Researcher: The target is ribonuclease HII from Actinomycetota: MSELPRGSTIRKDAGLYGYERALRRHGIEPIAGVDEAGRGACAGPLVAGAAILPPGKAGIVPGLADSKLLTERARERCYEQIVRRAVSWSVVVVSHEECDRLGMHVANVEALRRAVALLDLPPAYVLTDGFPVDGLGVPGLAVWKGDRVAACISAASVLAKVTRDRIMTELDASWPAYDFKTHKGYITEVHSAALTAHGPSPIHRMRFVNVRRAAGLEPLDPVQNGEEAVELVEVTEGTR

The starting design is a 78-residue minibinder: MSKELRKEFEKLDKAYEKVRKRVKKNGPSKEDKKELKKLIEALKKLFSEIDDEDEELFHESQILMAFMEYLLRSFRNI

Computed backbone of the complex, before any changes:
Amino acid sequence: MSELPRGSTIRKDAGLYGYERALRRHGIEPIAGVDEAGRGACAGPLVAGAAILPPGKAGIVPGLADSKLLTERARERCYEQIVRRAVSWSVVVVSHEECDRLGMHVANVEALRRAVALLDLPPAYVLTDGFPVDGLGVPGLAVWKGDRVAACISAASVLAKVTRDRIMTELDASWPAYDFKTHKGYITEVHSAALTAHGPSPIHRMRFVNVRRAAGLEPLDPVQNGEEAVELVEVTEGTR
Amino acid sequence: MSKELRKEFEKLDKAYEKVRKRVKKNGPSKEDKKELKKLIEALKKLFSEIDDEDEELFHESQILMAFMEYLLRSFRNI
Repeated sequence: MSELPRGSTIRKDAGLYGYERALRRHGIEPIAGVDEAGRGACAGPLVAGAAILPPGKAGIVPGLADSKLLTERARERCYEQIVRRAVSWSVVVVSHEECDRLGMHVANVEALRRAVALLDLPPAYVLTDGFPVDGLGVPGLAVWKGDRVAACISAASVLAKVTRDRIMTELDASWPAYDFKTHKGYITEVHSAALTAHGPSPIHRMRFVNVRRAAGLEPLDPVQNGEEAVELVEVTEGTR
Repeated sequence: MSKELRKEFEKLDKAYEKVRKRVKKNGPSKEDKKELKKLIEALKKLFSEIDDEDEELFHESQILMAFMEYLLRSFRNI
């Protein structure tokens, strides 16, 4: 048997698969990645994805990268590869109504917990992108820039993003004045103009300060105000 | 500065590997738990000093932290 590198070492050329390889060399497996899409949007659902990729070449997903850097077409191709290759995967859709009931932080944590719980192979370890998730029942790591160094995080991100984008595209047909198919519920110049002209749609998240303003309502008080109380920064079209 | 931090990281990694091997061979002990906790604190200090631009050392340190904390789980009953 060839001698393996030390367990904590990440080789320079390991790239996206480095964390999983290091963890597996140390005997930590199965490893799930979990991530969400839509936490910063002021309309539509929050979606969480989770994925366990097999070791070795079977777990290499061609073209997989940070989901935000992929074109829509490339993300769809990655999605198809992930669902074929993953040992286990899941998606969870949390409605805008549930987001309003819970608040975005609680909704996000619950979505990530449920995505992990729905995996049909229980993980021994969970990787998240940059922020810890309590209550998973297994050890985990919040990985800085995790979608660059953990393929299972990138896979989870693609699952969540593609699922959410499909939903927002469908919702565009029901509420065409807002152009949800383009901005996916994130605030853009077009979305801001539509909110000013029409007020919020039934799928807008009513805790968000910009949505409340468009409805002629006061912001929620500081006790109830989490990240929804912060003025959203407009995104450029196509960057999401 | 990053060369000095790299040397400190390698020192912690070696010390961790010695603890891990002892625990694997002999089972967990109170002495190993105490040493592992000291290594975790030293690694946290190192981690706070790493330049964000030194991504390689940052990630290796993060992985080593994960290994140390994972091993610490084997000391729950001590």

Where do they meet?

Modeller: Binder helix 3 lies across target helix residues Y19, A22, L23 and H26, strand residues Y125 and L141, and loops bearing S8, I10, P139 and W144. Binder helix 1 reaches target R6, S8 and H26. All structures and binding outcomes here are computed predictions, not measurements.

Researcher: Binder E55 touches target W144 and forms a salt bridge with K145, while binder L64 rests on target S8. Is E55M+L64S predicted to be affinity-enhancing, affinity-reducing or affinity-neutral?

Modeller: Strongly affinity-reducing. The mutant has no reliable placement on the target. Losing a charge pair and a nonpolar contact together may be responsible.

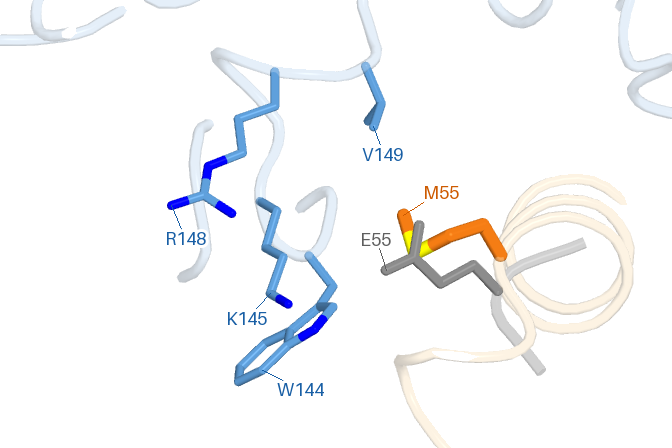
E55M beside target W144, K145, R148 and V149, with the old side chain gray, the new one orange and target residues blue. The close-ups each come from a single predicted structure, whose polar contacts are dashed; the discussion ignores those that don't recur across predictions.

Researcher: Binder F9 grazes target S8, and binder F58 lies against target W144. Which should bind more tightly, F9N+F58E or the incumbent, our best design so far?

Modeller: The incumbent, by a wide predicted margin. No dependable bound arrangement emerges, perhaps because glutamate is a poor partner for the tryptophan ring.

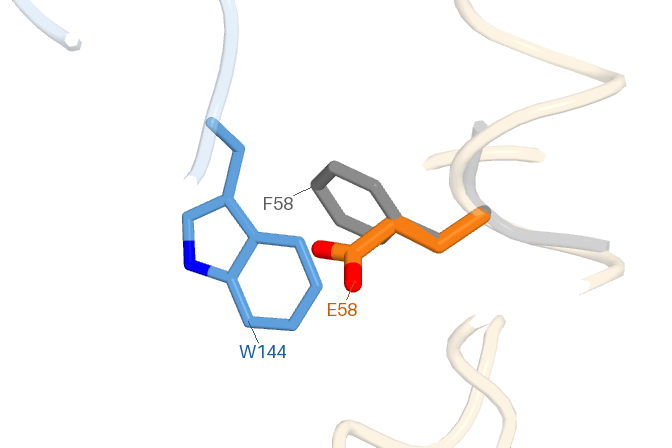
F58E beside target W144, with the mutant laid onto the earlier design's pose.

Researcher: Binder D13 pairs with target R6 and hydrogen-bonds to S8; binder E60 touches target T9. Does D13E+E60S raise, lower or preserve binding?

Modeller: It raises predicted binding and becomes the incumbent. Binder E13 keeps the bond to target S8 and trades R6 for P5, while binder S60 hydrogen-bonds to the target's I10 backbone. The small serine may let helix 3 settle closer, though either replacement could supply the gain.

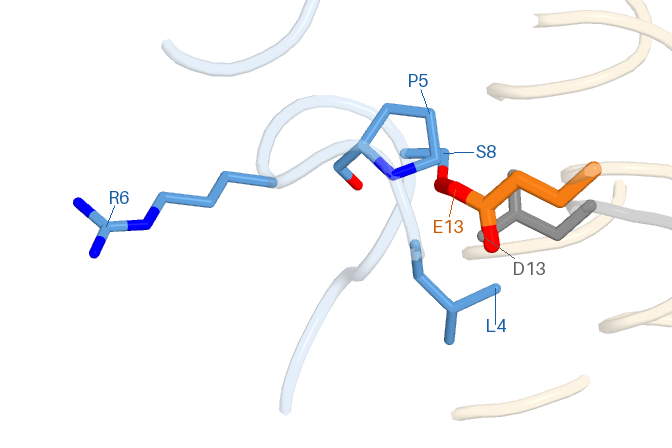
D13E with target L4, P5, R6 and S8.

Researcher: Binder F58 and R73 lean on target W144 and P139, respectively. Does F58Y+R73Q lose affinity?

Modeller: Yes, predicted affinity falls. Both new side chains keep the same partners, so the contacts don't explain the loss.

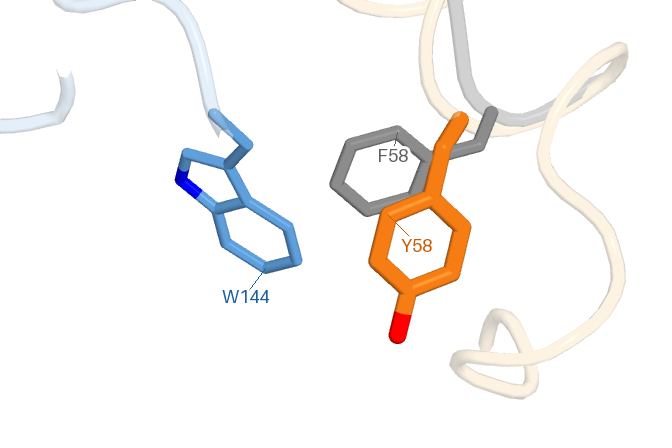
F58Y beside target W144.

Researcher: Besides F58 on target W144, the binder has F67 against target G7, S8, A22, L23, H26 and I28. How would you categorise F58I+F67A?

Modeller: Affinity-neutral in the prediction, so the incumbent stays. Binder I58 still meets target W144, joined by binder E55, but A67 reaches only target H26. Either the large ring is dispensable or I58 offsets its removal.

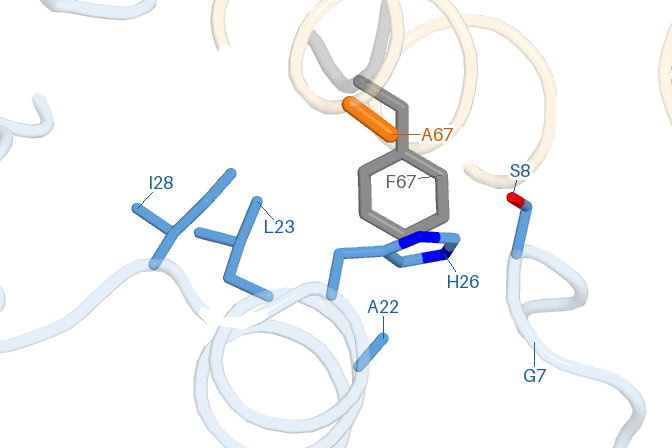
F67A with target G7, S8, A22, L23, H26 and I28.

Researcher: Binder H59 sits among target I10, Y19, W144 and V149, hydrogen-bonding to Y19. H59R+F67Y changes it along with that same ring. Which binds more tightly, mutant or incumbent?

Modeller: Neither; their predicted binding looks equivalent. Binder R59 keeps the Y19 bond and adds one to the target's W144 backbone, while Y67 bonds to the backbone of target G7 and A22. Lost packing at binder F58 and Y70 may cancel those additions.

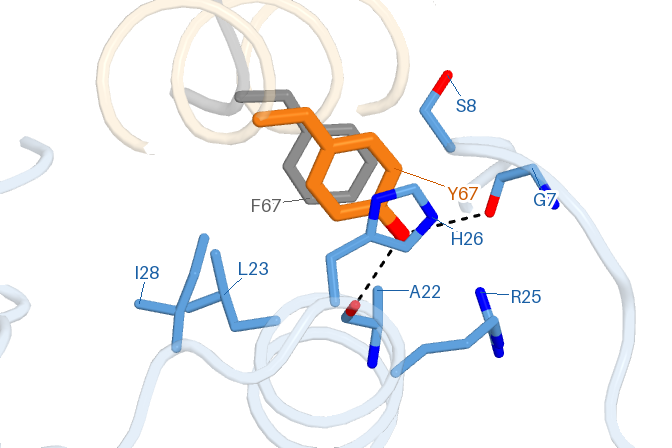
F67Y with target G7, S8, A22, L23, R25, H26 and I28.

Researcher: Binder Y16 touches and hydrogen-bonds to target H26. Binder E56 lies along target R11 and K12, bonding to the K12 backbone. Does Y16R+E56M raise, lower or preserve binding?

Modeller: It lowers predicted binding sharply, leaving no trustworthy pose. Adding a positive charge and removing a negative one probably suits this basic stretch of target poorly, and methionine cannot reproduce glutamate's hydrogen bond.

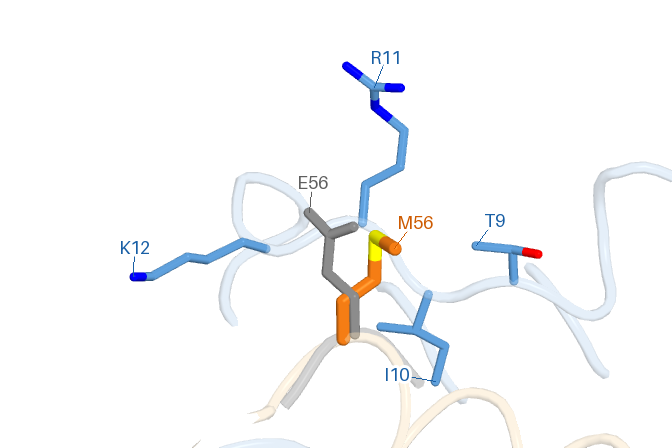
E56M with target T9, I10, R11 and K12.

Researcher: Binder R20 contacts and hydrogen-bonds to target H26, and binder loop residue D52 touches target W144. Does R20E+D52L lose affinity?

Modeller: No, modelled affinity is preserved, and the incumbent stays. Binder L52 still touches W144, and E20 forms a salt bridge with target R6. That may be offset by losing H26 and by binder K24 now sitting near the like-charged R6.

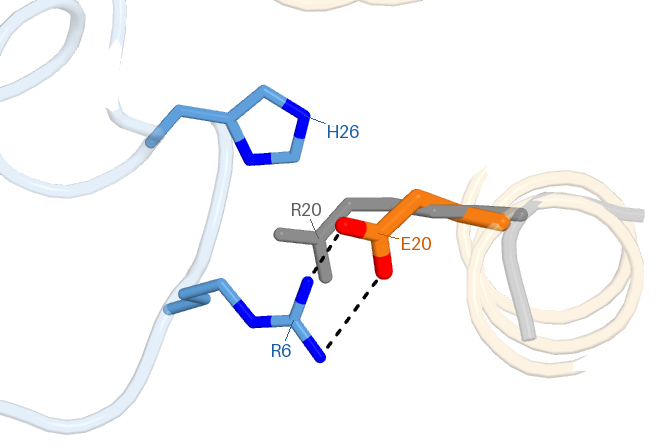
R20E with target R6 and H26.

Researcher: Binder K14, in helix 1, has no lasting target contact, whereas Y70 covers target I28, Y125 and P139. Which category fits K14Q+Y70E?

Modeller: Affinity-reducing, as predicted. Binder Q14 stays uninvolved, and E70 retains only target I28. The likelier cause is exchanging a broad ring for a charge on a largely nonpolar patch.

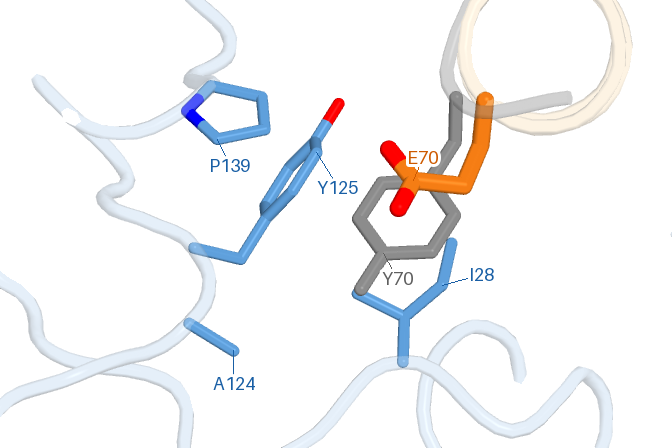
Y70E with target I28, A124, Y125 and P139.

Researcher: Binder F47, in helix 2, has no regular target partner, and F58 rests on target W144. Compare F47Y+F58I with the incumbent: which binds more tightly?

Modeller: The mutant is predicted to, and it becomes the incumbent. Binder Y47 and I58 both meet target R240, with Y47 also bonding through its own backbone, and I58 keeps target W144. Recruiting R240 may explain the gain, but neither replacement can take sole credit.

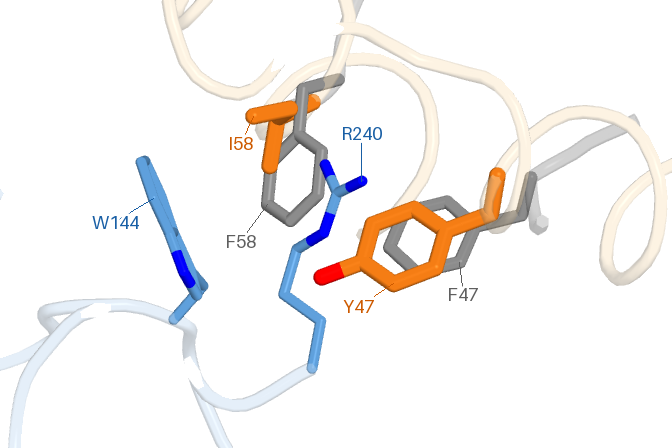
F47Y+F58I with target W144 and R240.

Researcher: Binder S29, in a loop, and K44, in helix 2, make no persistent target contact. Does S29T+K44R raise, lower or preserve binding?

Modeller: It preserves computed binding and is not carried forward. Neither new residue engages the target, which probably explains the tolerance.

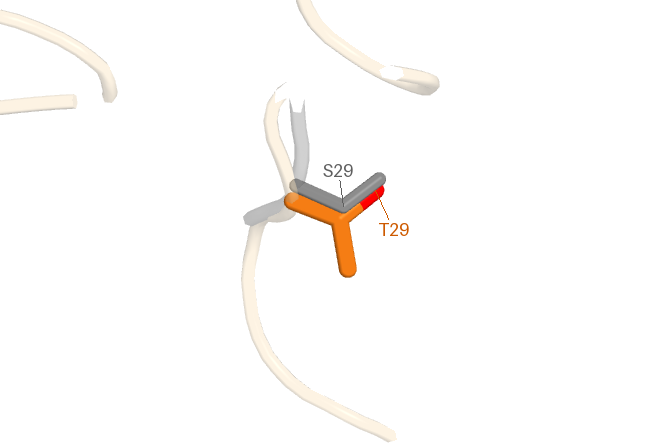
S29T, with no target residue close enough to draw.

Researcher: Binder Y47 now holds target R240, and binder F67 spans target G7, S8, A22, L23 and H26. Does Y47F+F67L lose affinity?

Modeller: Yes, the predicted loss is large. Binder F47 lets go of the target, L67 keeps only target H26, and binder Y16 and E56 lose hydrogen bonds. Since alanine at 67 is tolerated in another pairing, losing that ring alone seems an incomplete explanation.

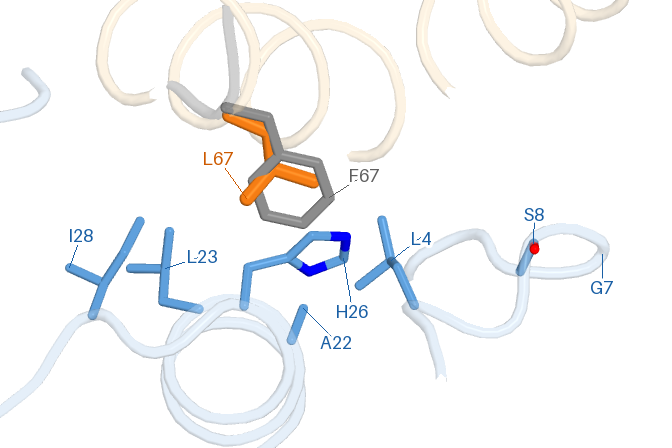
F67L with target L4, G7, S8, A22, L23, H26 and I28.

Researcher: Binder I58 sits against target W144 and R240, with binder F67 on the patch just described. How would you categorise I58K+F67I?

Modeller: Strongly affinity-reducing in the prediction. The binder shifts, its K58 keeping only target W144 and its I67 only target A22 and H26. Lysine may be unwelcome near the positive R240, although its effect cannot be separated from that of I67.

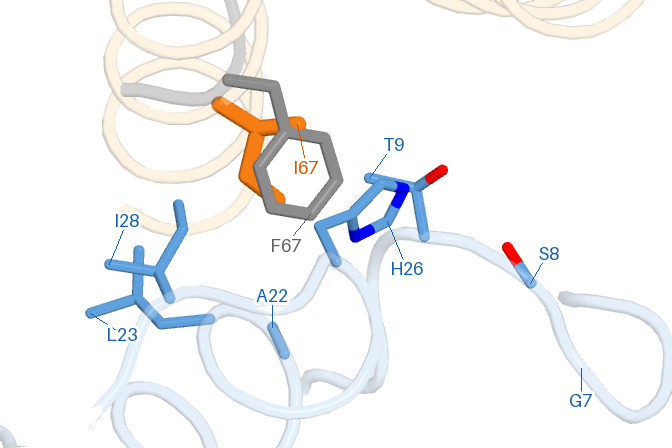
F67I with target G7, S8, T9, A22, L23, H26 and I28.

Researcher: Binder E13 hydrogen-bonds to the side chain and backbone of target S8. Binder D52 touches target W144 and now forms a salt bridge with R240. Which binds more tightly, E13K+D52E or the incumbent?

Modeller: The incumbent is expected to, by far. Binder K13 bonds to target S8 and T9 but loses the backbone bond, while binder E52 only brushes W144 and loses the salt bridge. Those losses, or a new positive charge near target R6, could be responsible.

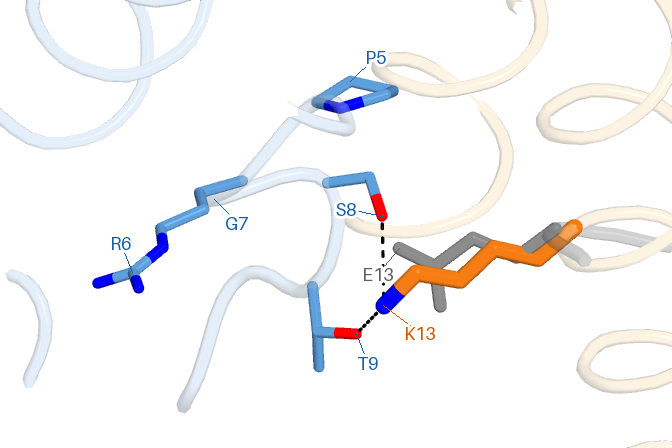
E13K with target P5, R6, G7, S8 and T9.

Researcher: Binder F9 skims target S8 and T9, and the backbone of binder loop residue I50 bonds to target R240. Does F9S+I50L raise, lower or preserve binding?

Modeller: It preserves predicted binding, so the incumbent stays. Neither new residue holds a target contact, suggesting that both old interactions are dispensable. Tolerance of a polar residue at 9 also makes F58E the likelier culprit in F9N+F58E.

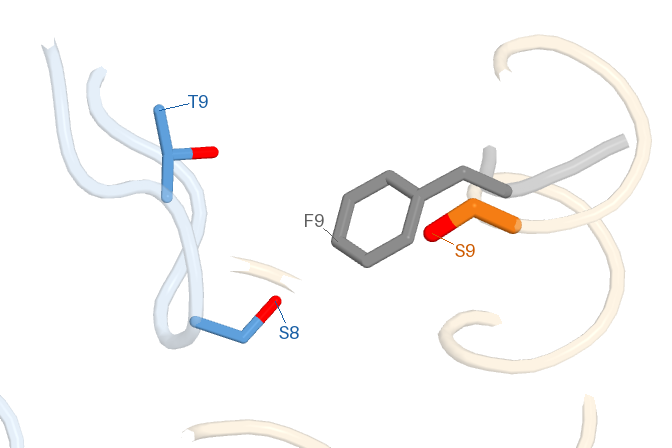
F9S with target S8 and T9.

Researcher: Which design is best overall?

Modeller: The one carrying D13E+F47Y+F58I+E60S. It has a confidently modelled interface and is predicted to bind far better than the start: MSKELRKEFEKLEKAYEKVRKRVKKNGPSKEDKKELKKLIEALKKLYSEIDDEDEELIHSSQILMAFMEYLLRSFRNI

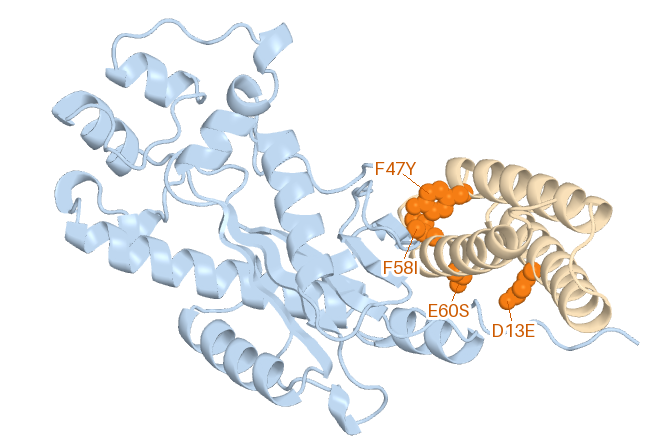
The final complex, with the target pale blue, the binder pale orange and side chains that differ from the start as orange spheres.

Researcher: What does this target want from a binder?

Modeller: The predictions favor an interface carried by helix 3, with binder H59 and Q62 hydrogen-bonding to target Y19 and a nonpolar I63 alongside, though 62 and 63 are never varied. They favor a small polar serine at binder position 60 by the target's I10 backbone, and a tyrosine ring at 70 over target I28, Y125 and P139. Binder I58, Y47 and D52 gather around target W144 and R240, although R240 ends the chain and may be mobile. Binder E13 and E56 supply acidic hydrogen-bonding groups to the target's N-terminal loop, and binder Y16 holds target H26.

Binder F67 makes broad contacts, yet mutants with alanine or tyrosine there hold level, while those with leucine or isoleucine fall sharply. The predictions also argue against charges at binder positions 58 and 70, lysine at 13, and methionine in place of the glutamates at 55 and 56. Because every replacement comes paired with another, each of these preferences remains an inference.